# Substitutions in a minibinder against guanylate kinase

The target is guanylate kinase from a candidate division TA06 bacterium, possibly a single domain of the protein.

Target sequence: MAKRTKLAELAKKEVKVAFPIVVTAPSGTGKTSICRAVAKELKDVNYSVSVTTRSPRKGEKNGKDYIFVDEKRFRQLAAAGELVEWAVVYGSHYGTPKKMLEENLGKGRCVILALDHNGGESIKKNYSGTVLVYLLPPSMTELRRRLSGRDTDPSSSVQMRLRSARKELLHAKKYDYLVVNKKLSDTVGTLKAIIAAESHRRERYGQIEFQ

Starting binder, 67 residues: MDALEQYFFMMFVDRTFGGSPEFVEHVRRHGANVASYRRWLERHAEDPDARALLAFLEELERAAARR

Modelled complex:
């Protein structure tokens, strides 16, 4: 009774559990652009649009770049359990909408998210099938160029930064993949390969019946 | 040390000393690698930041040796 066409239909219909893909990277690596490019090139992968309390910048559109809300609405979403994770970044709140994430996963669509390591840990805790990818800078020379034009916070000491670094390193060691980001198209291609491979892990398949 | 530990160490040395023309020249002459960065930090051990980064490197190396 097990024809190839019927088995493939059952595998698609009953079995393949979609999963979140979290991309974490140091500031200035361009993780958002990479995640968006992946989602644009793969029909079964959607980008997670974050909820934020910061004001829209020129050219940003509500629902596309971010879901812009005021602080009161953000607190309501958090209190109602409608955010999988959230954080404060430079005085603004950012959060991941649970409803959109779970709706896509339920339709068999993976969701790619650009998050820091705390957000990545939260997604993994809530969705055990989550794939964690850590991006490293395009080169030490390029990272050096990006950093040399930045004012370092005078109150920030190397000791304080190293305490944060030790914590981030411990979390990054729990990541499934390390990807050195040299060229955008190559990094996007690597992420697509990771997603394709992860989609075929045995545990993503549910019960298959041969009749 | 694995690649992730090496990148983190070198990233934090770059963040600390990347604005120093002397460090940039050292890296140009000797390369951007752990051994080169260690030598530079050892030469500047009077700087508390250099000492903190050396201690961080030694911590990573001890952890790697125990694995």
């Amino acid at each position: 009774m097990a024809k190839r066409t019927k088995l493939a239909e059952l595998a698609k219909k009953e079995v393949k559990v979609a999963f979140p893909i979290v991309v974490t990277a140091p500031s200035g690596t361009g993780k958002t652009s990479i995640c968006r490019a992946v989602a644009k090139e793969l029909k079964d992968v959607n980008y997670s649009v974050s909820v934020t309390t910061r004001s829209p910048r020129k050219g940003e559109k509500n629902g596309k770049d971010y879901i812009f809300v005021d602080e009161k609405r953000f607190r309501q979403l958090a209190a109602a359990g409608e955010l999988v994770e959230w954080a404060v970044v430079y005085g603004s709140h950012y959060g991941t909408p649970k409803k959109m994430l779970e709706e896509n996963l339920g339709k068999g669509r993976c969701v790619i998210l650009a998050l820091d390591h705390n957000g990545g840990e939260s997604i993994k805790k809530n969705y055990s099938g989550t794939v964690l990818v850590y991006l490293l800078p395009p080169s030490m020379t390029e990272l050096r160029r990006r950093l040399s034009g930045r004012d370092t916070d005078p109150s920030s000491s190397v000791q304080m930064r190293l305490r944060s670094a030790r914590k981030e390193l411990l979390h990054a060691k729990k990541y499934d993949y390390l990807v050195v980001n040299k060229k955008l198209s190559d990094t996007v291609g690597t992420l697509k390969a990771i997603i394709a491979a992860e989609s075929h892990r045995r545990e993503r398949y549910g019960q298959i019946e041969f009749q | 040390m694995d690649a992730l530990e090496q990148y983190f160490f070198m990233m934090f040395v770059d963040r600390t000393f990347g604005g120093s023309p002397e460090f940039v020249e050292h890296v140009r002459r000797h390369g951007a690698n752990v051994a080169s960065y260690r030598r530079w930090l050892e030469r500047h051990a009077e700087d508390p930041d250099a000492r903190a980064l050396l201690a961080f490197l030694e911590e990573l190396e001890r952890a790697a040796a125990r694995r």

The site is largely helical, with hydrophobic residues such as Met140, Leu162 and Leu169 lying among the positively charged Arg144, Arg161, Arg166 and Lys173. The starting binder, our initial lead, meets it mainly through helices 1 and 4. All structures and binding outcomes here come from computation, not experiment.

## Design 1: F12V

Binder Phe12, in helix 1, rests against target Arg161, Leu162 and Ala165. What happens with a smaller valine?

Result: Predicted affinity rises sharply, and this design becomes the current lead. Val12 touches only Leu162, but binder Phe8 now reaches Ala165 and binder Thr16 hydrogen-bonds to Arg161. Removing the ring probably lets the helix settle more comfortably.

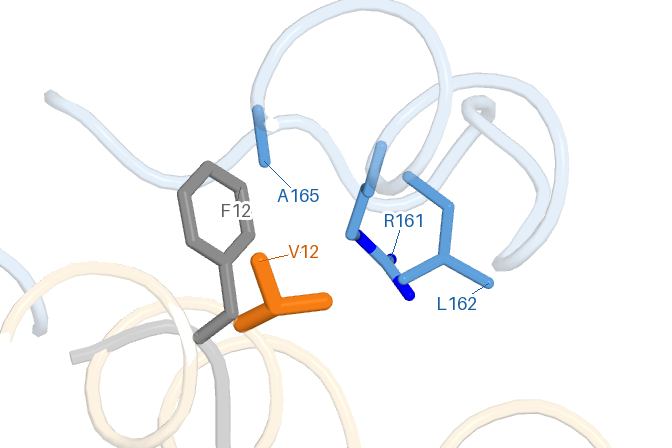
F12V beside target Arg161, Leu162 and Ala165, with the old side chain gray, the new one orange and target residues blue. Here and below, any dashes link polar atoms that lie close in one sampled model; only those that persist from model to model count as bonds in the text.

## Design 2: R15D and L53D

Binder Arg15 grazes target Arg161, while Leu53, in helix 4, lies against target Val158 and Leu162. Do two aspartates suit this positive surface?

Result: The modelled interaction gets much weaker. The binder shifts, with both aspartates forming salt bridges to Arg161 and Asp15 another to Arg144. Losing the hydrophobic contacts of Leu53 may outweigh these pairings, though neither substitution is tested alone.

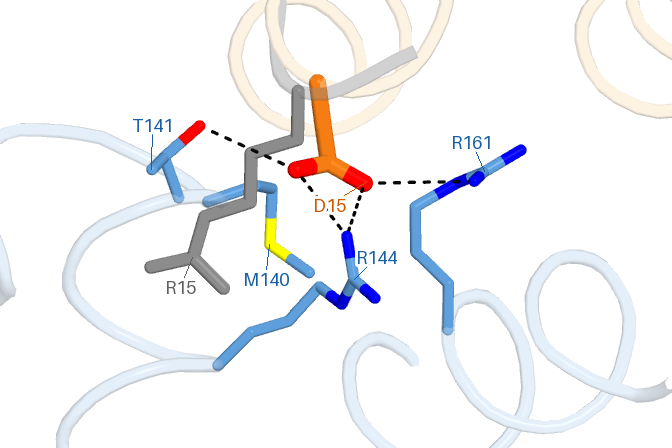
R15D with target Met140, Thr141, Arg144 and Arg161, the old binder laid onto the new pose.

## Design 3: F56I

In helix 4, binder Phe56 contacts target Leu162 and Arg166. Can isoleucine do the same job?

Result: Predicted binding is greatly reduced. Ile56 keeps Leu162 but misses Arg166, and the binder moves. A broad ring can lie along an arginine side chain, which the shorter isoleucine apparently cannot reach.

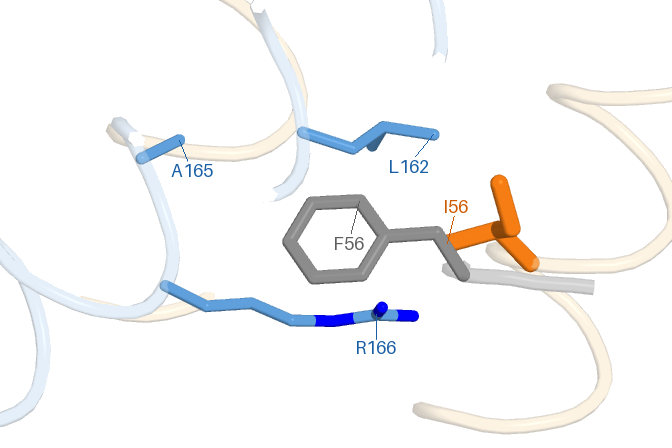
F56I near target Leu162, Ala165 and Arg166.

## Design 4: F8H and E59K

Binder Phe8 sits among target Tyr134, Ala165, Glu168 and Leu169, and binder Glu59 forms a salt bridge with target Arg166. How do a polar ring and a reversed charge fare?

Result: Predicted affinity falls steeply. No reliable bound arrangement emerges, so new contacts cannot be read. Histidine may suit the hydrophobic patch poorly, lysine may repel Arg166, or both.

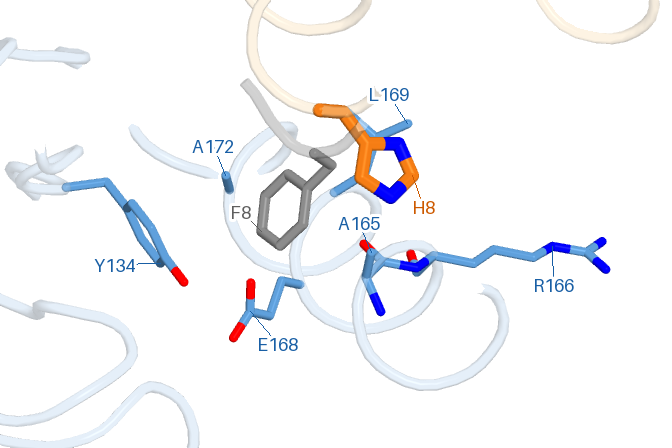
F8H with target Tyr134, Ala165, Arg166, Glu168, Leu169 and Ala172.

## Design 5: D47N

Binder Asp47 lies in a loop and has no consistent contact with the target. Does its charge matter?

Result: Predicted binding is essentially unchanged, so the current lead stays. Asn47 also makes no lasting contact, which probably explains the indifference.

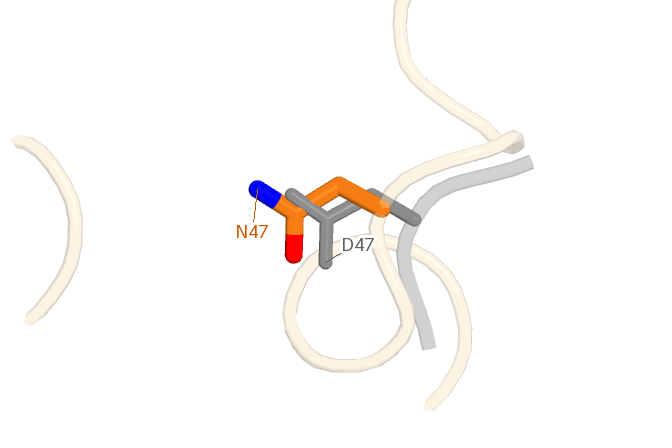
D47N, with no target residue close enough to draw.

## Design 6: F8Y and T16A

Binder Phe8 occupies the patch around target Tyr134 and Leu169, while Thr16 touches target Val158 and hydrogen-bonds to Arg161. What if the first gains a hydroxyl and the second loses one?

Result: The modelled interaction gets weaker. Tyr8 hydrogen-bonds to target Glu168 and trades Tyr134 for Leu136, while Ala16 only skims its neighbours. The lost bond to Arg161 or the repacked ring could be responsible.

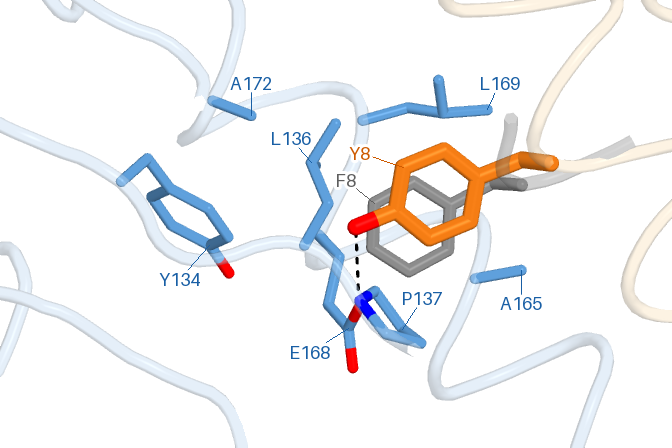
F8Y amid target Tyr134, Leu136, Pro137, Ala165, Glu168, Leu169 and Ala172.

## Design 7: F56T

Binder Phe56 spans target Leu162 and Arg166. What does a small, polar threonine do here?

Result: Predicted affinity falls. Like isoleucine, Thr56 holds only Leu162 and the binder shifts, again suggesting that the ring's reach matters. The contacts do not explain why threonine costs less than isoleucine.

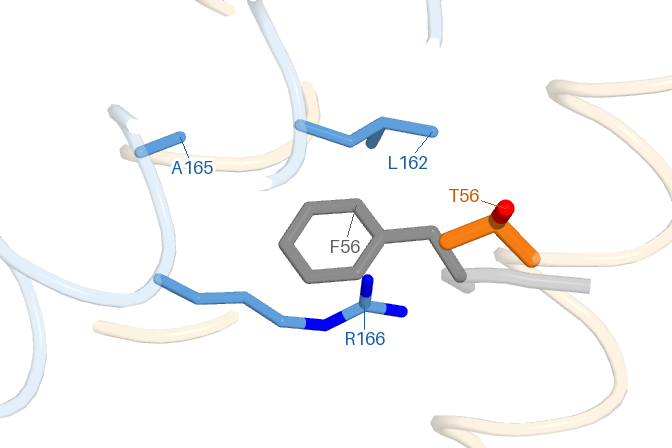
F56T near target Leu162, Ala165 and Arg166.

## Design 8: M10I and L60M

Binder Met10 leans on target Met140, and binder Leu60 brushes target Leu169. Are these hydrophobic side chains interchangeable with others?

Result: Predicted binding is reduced. Neither new residue keeps a stable target contact. Branched isoleucine may lack methionine's reach, but the two effects cannot be separated.

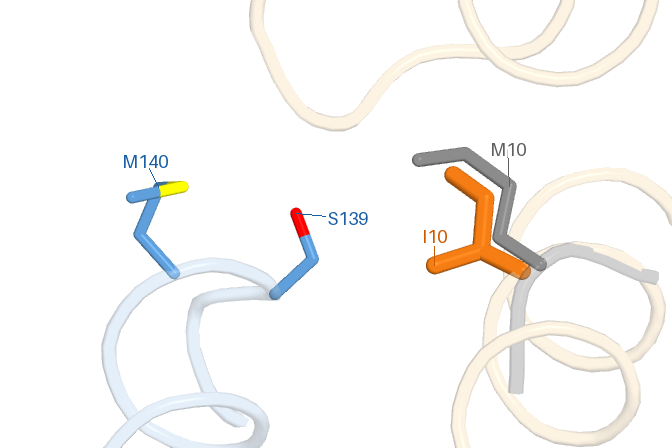
M10I beside target Ser139 and Met140.

## Design 9: E5F and E59D

Binder Glu5 lies against target Leu169 and forms a salt bridge with Lys173, while binder Glu59 both rests on target Arg166 and pairs with its charge. What follows from a ring at position 5 and a shorter acid at 59?

Result: The modelled interaction gets far weaker. Phe5 touches only Leu169, and Asp59 keeps the salt bridge without the packing. The lost pairing with Lys173 is a plausible cause, though this design alone cannot show it.

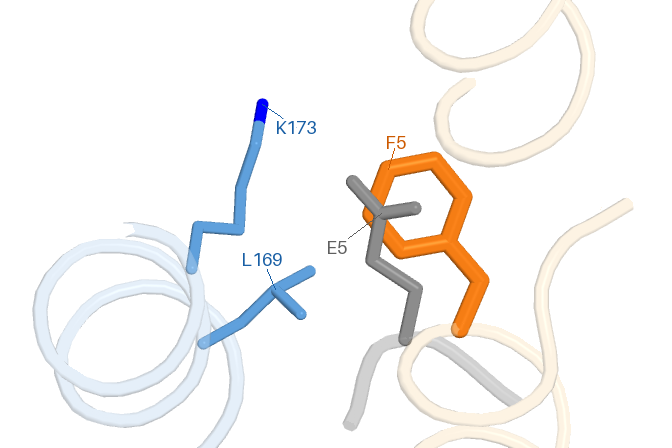
E5F next to target Leu169 and Lys173.

## Design 10: M11Q

In the current lead, binder Met11 makes only glancing contact with target Met140. Does a polar glutamine make a difference?

Result: Predicted affinity stays about level, and the substitution is not kept. Gln11 has no regular partner on the target, and the methionine seemingly contributed little.

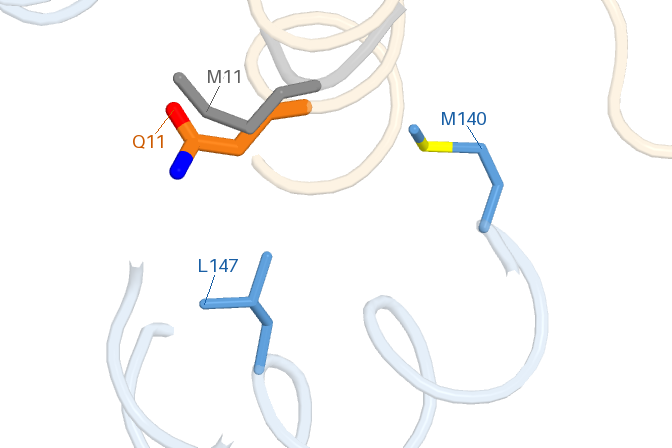
M11Q near target Met140 and Leu147.

## Design 11: E5F and M11E

Binder Glu5 contacts target Leu169 and Lys173, and Met11 sits at the edge of target Met140. How does Phe5 behave alongside an acid at position 11?

Result: Predicted binding is reduced. Phe5 lies against both Leu169 and Lys173, and Glu11 touches target Leu143. A ring cannot replace the salt bridge, which may explain the loss, although Glu11 could contribute.

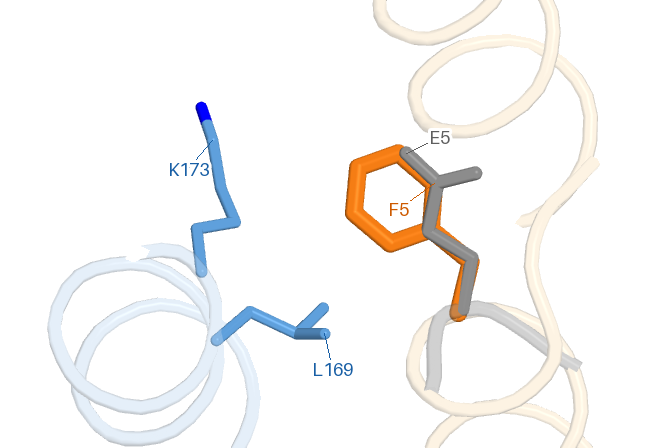
E5F with target Leu169 and Lys173.

## Design 12: E5K and D49N

Binder Glu5 pairs with target Lys173, and Asp49, in helix 4, touches target Val158. What if one charge is reversed and the other removed?

Result: Predicted affinity falls. Asn49 retains Val158, while Lys5 keeps Leu169 but puts a positive charge near Lys173. Every design that replaces Glu5 loses ground, which suggests the acid matters, although each includes a second substitution.

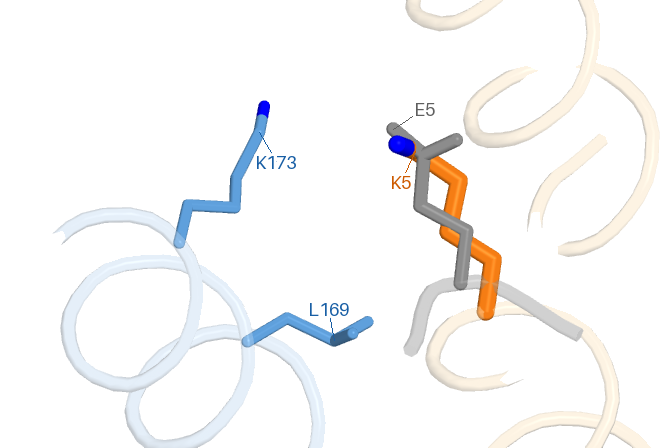
E5K beside target Leu169 and Lys173.

## Design 13: Y37R

Binder Tyr37, in helix 3, lightly touches target Met140 and Arg144. How does an arginine fit?

Result: The modelled interaction holds roughly steady, and the current lead stays. Arg37 sits near the similarly charged Arg144, but at this peripheral position it may have room to avoid much repulsion.

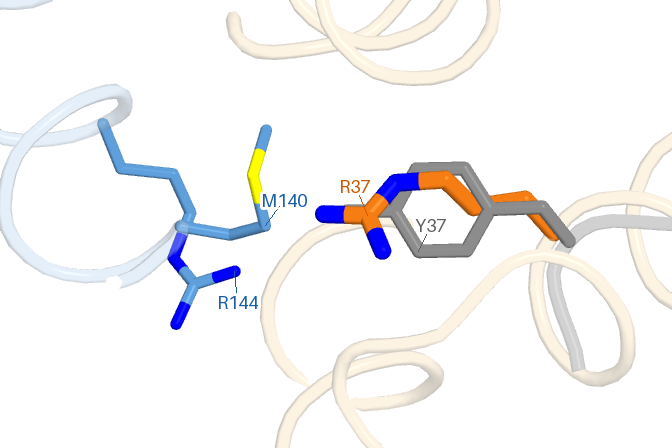
Y37R near target Met140 and Arg144.

## Design 14: E59D

Binder Glu59 lies along target Arg166 and forms a salt bridge with it. What does shortening it do on its own?

Result: Predicted binding is about the same, so Glu59 stays. Asp59 gives up the packing but keeps the salt bridge, which appears sufficient. This points to E5F as the main cause of the loss in design 9.

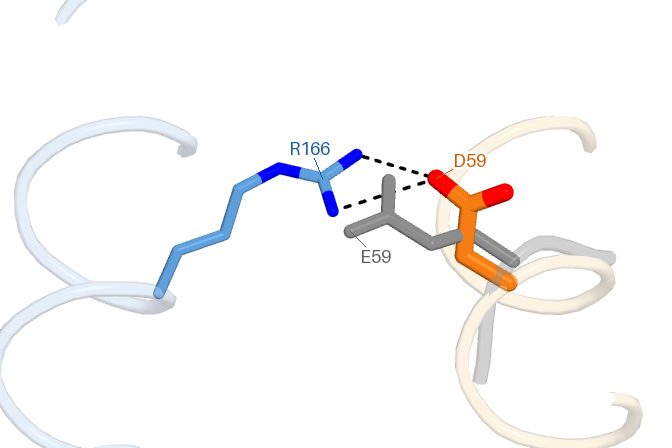
E59D beside target Arg166.

## Design 15: M11Q and V24R

Binder Met11 grazes target Met140, and Val24, in helix 2, has no sustained target contact. What happens with glutamine and arginine in their places?

Result: Predicted affinity rises, and this design becomes the current lead. Arg24 hydrogen-bonds to target Ser148 and the backbone of Arg144, while Gln11 only brushes Met140 and Leu143. Since M11Q alone changes little, the long arginine probably supplies the gain by bringing helix 2 into the interface.

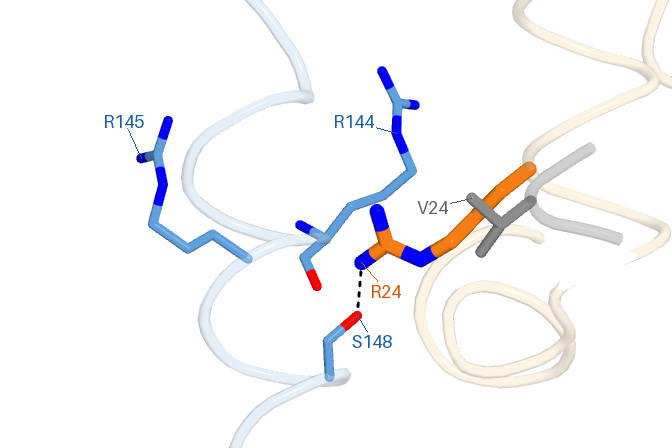
V24R with target Arg144, Arg145 and Ser148.

## What this target wants from a binder

The best design overall carries F12V, M11Q and V24R. Its predicted binding is greatly improved over the start, and its interface is modelled with confidence.

Final sequence: MDALEQYFFMQVVDRTFGGSPEFREHVRRHGANVASYRRWLERHAEDPDARALLAFLEELERAAARR

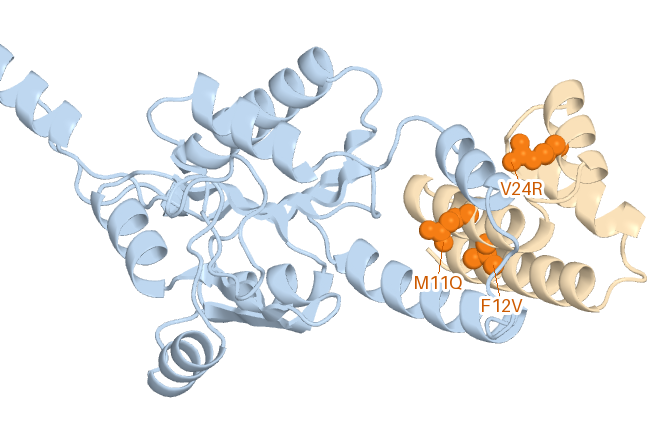
The final complex, with the target pale blue, the binder pale orange and side chains that differ from the start as orange spheres.

The predictions favor a hydrophobic core of carefully matched sizes. On helix 1, binder Leu4, Tyr7 and Phe8 cover the surface around target Tyr134, Leu136 and Leu169, and position 12 does better with valine than with a bulky ring. On helix 4, position 56 prefers phenylalanine, reaching both target Leu162 and Arg166, with Leu53 beside it on Val158 and Leu162.

Around that core, the predictions favor well-placed polar partners: binder Glu5 for target Lys173, either acid at position 59 for Arg166, and Arg24 for Ser148 and the Arg144 backbone. Binder Asp14 also pairs with Arg144 and Thr16 with Arg161, though neither is tested alone. Positions 11, 37 and 47 tolerate the single substitutions tried.

The models argue against shrinking Phe56 and, less certainly because the substitutions come in pairs, against replacing Glu5, making Phe8 or Leu53 more polar, or placing a positive charge at position 59. Extra salt bridges do not guarantee stronger predicted binding when hydrophobic contacts are lost along the way.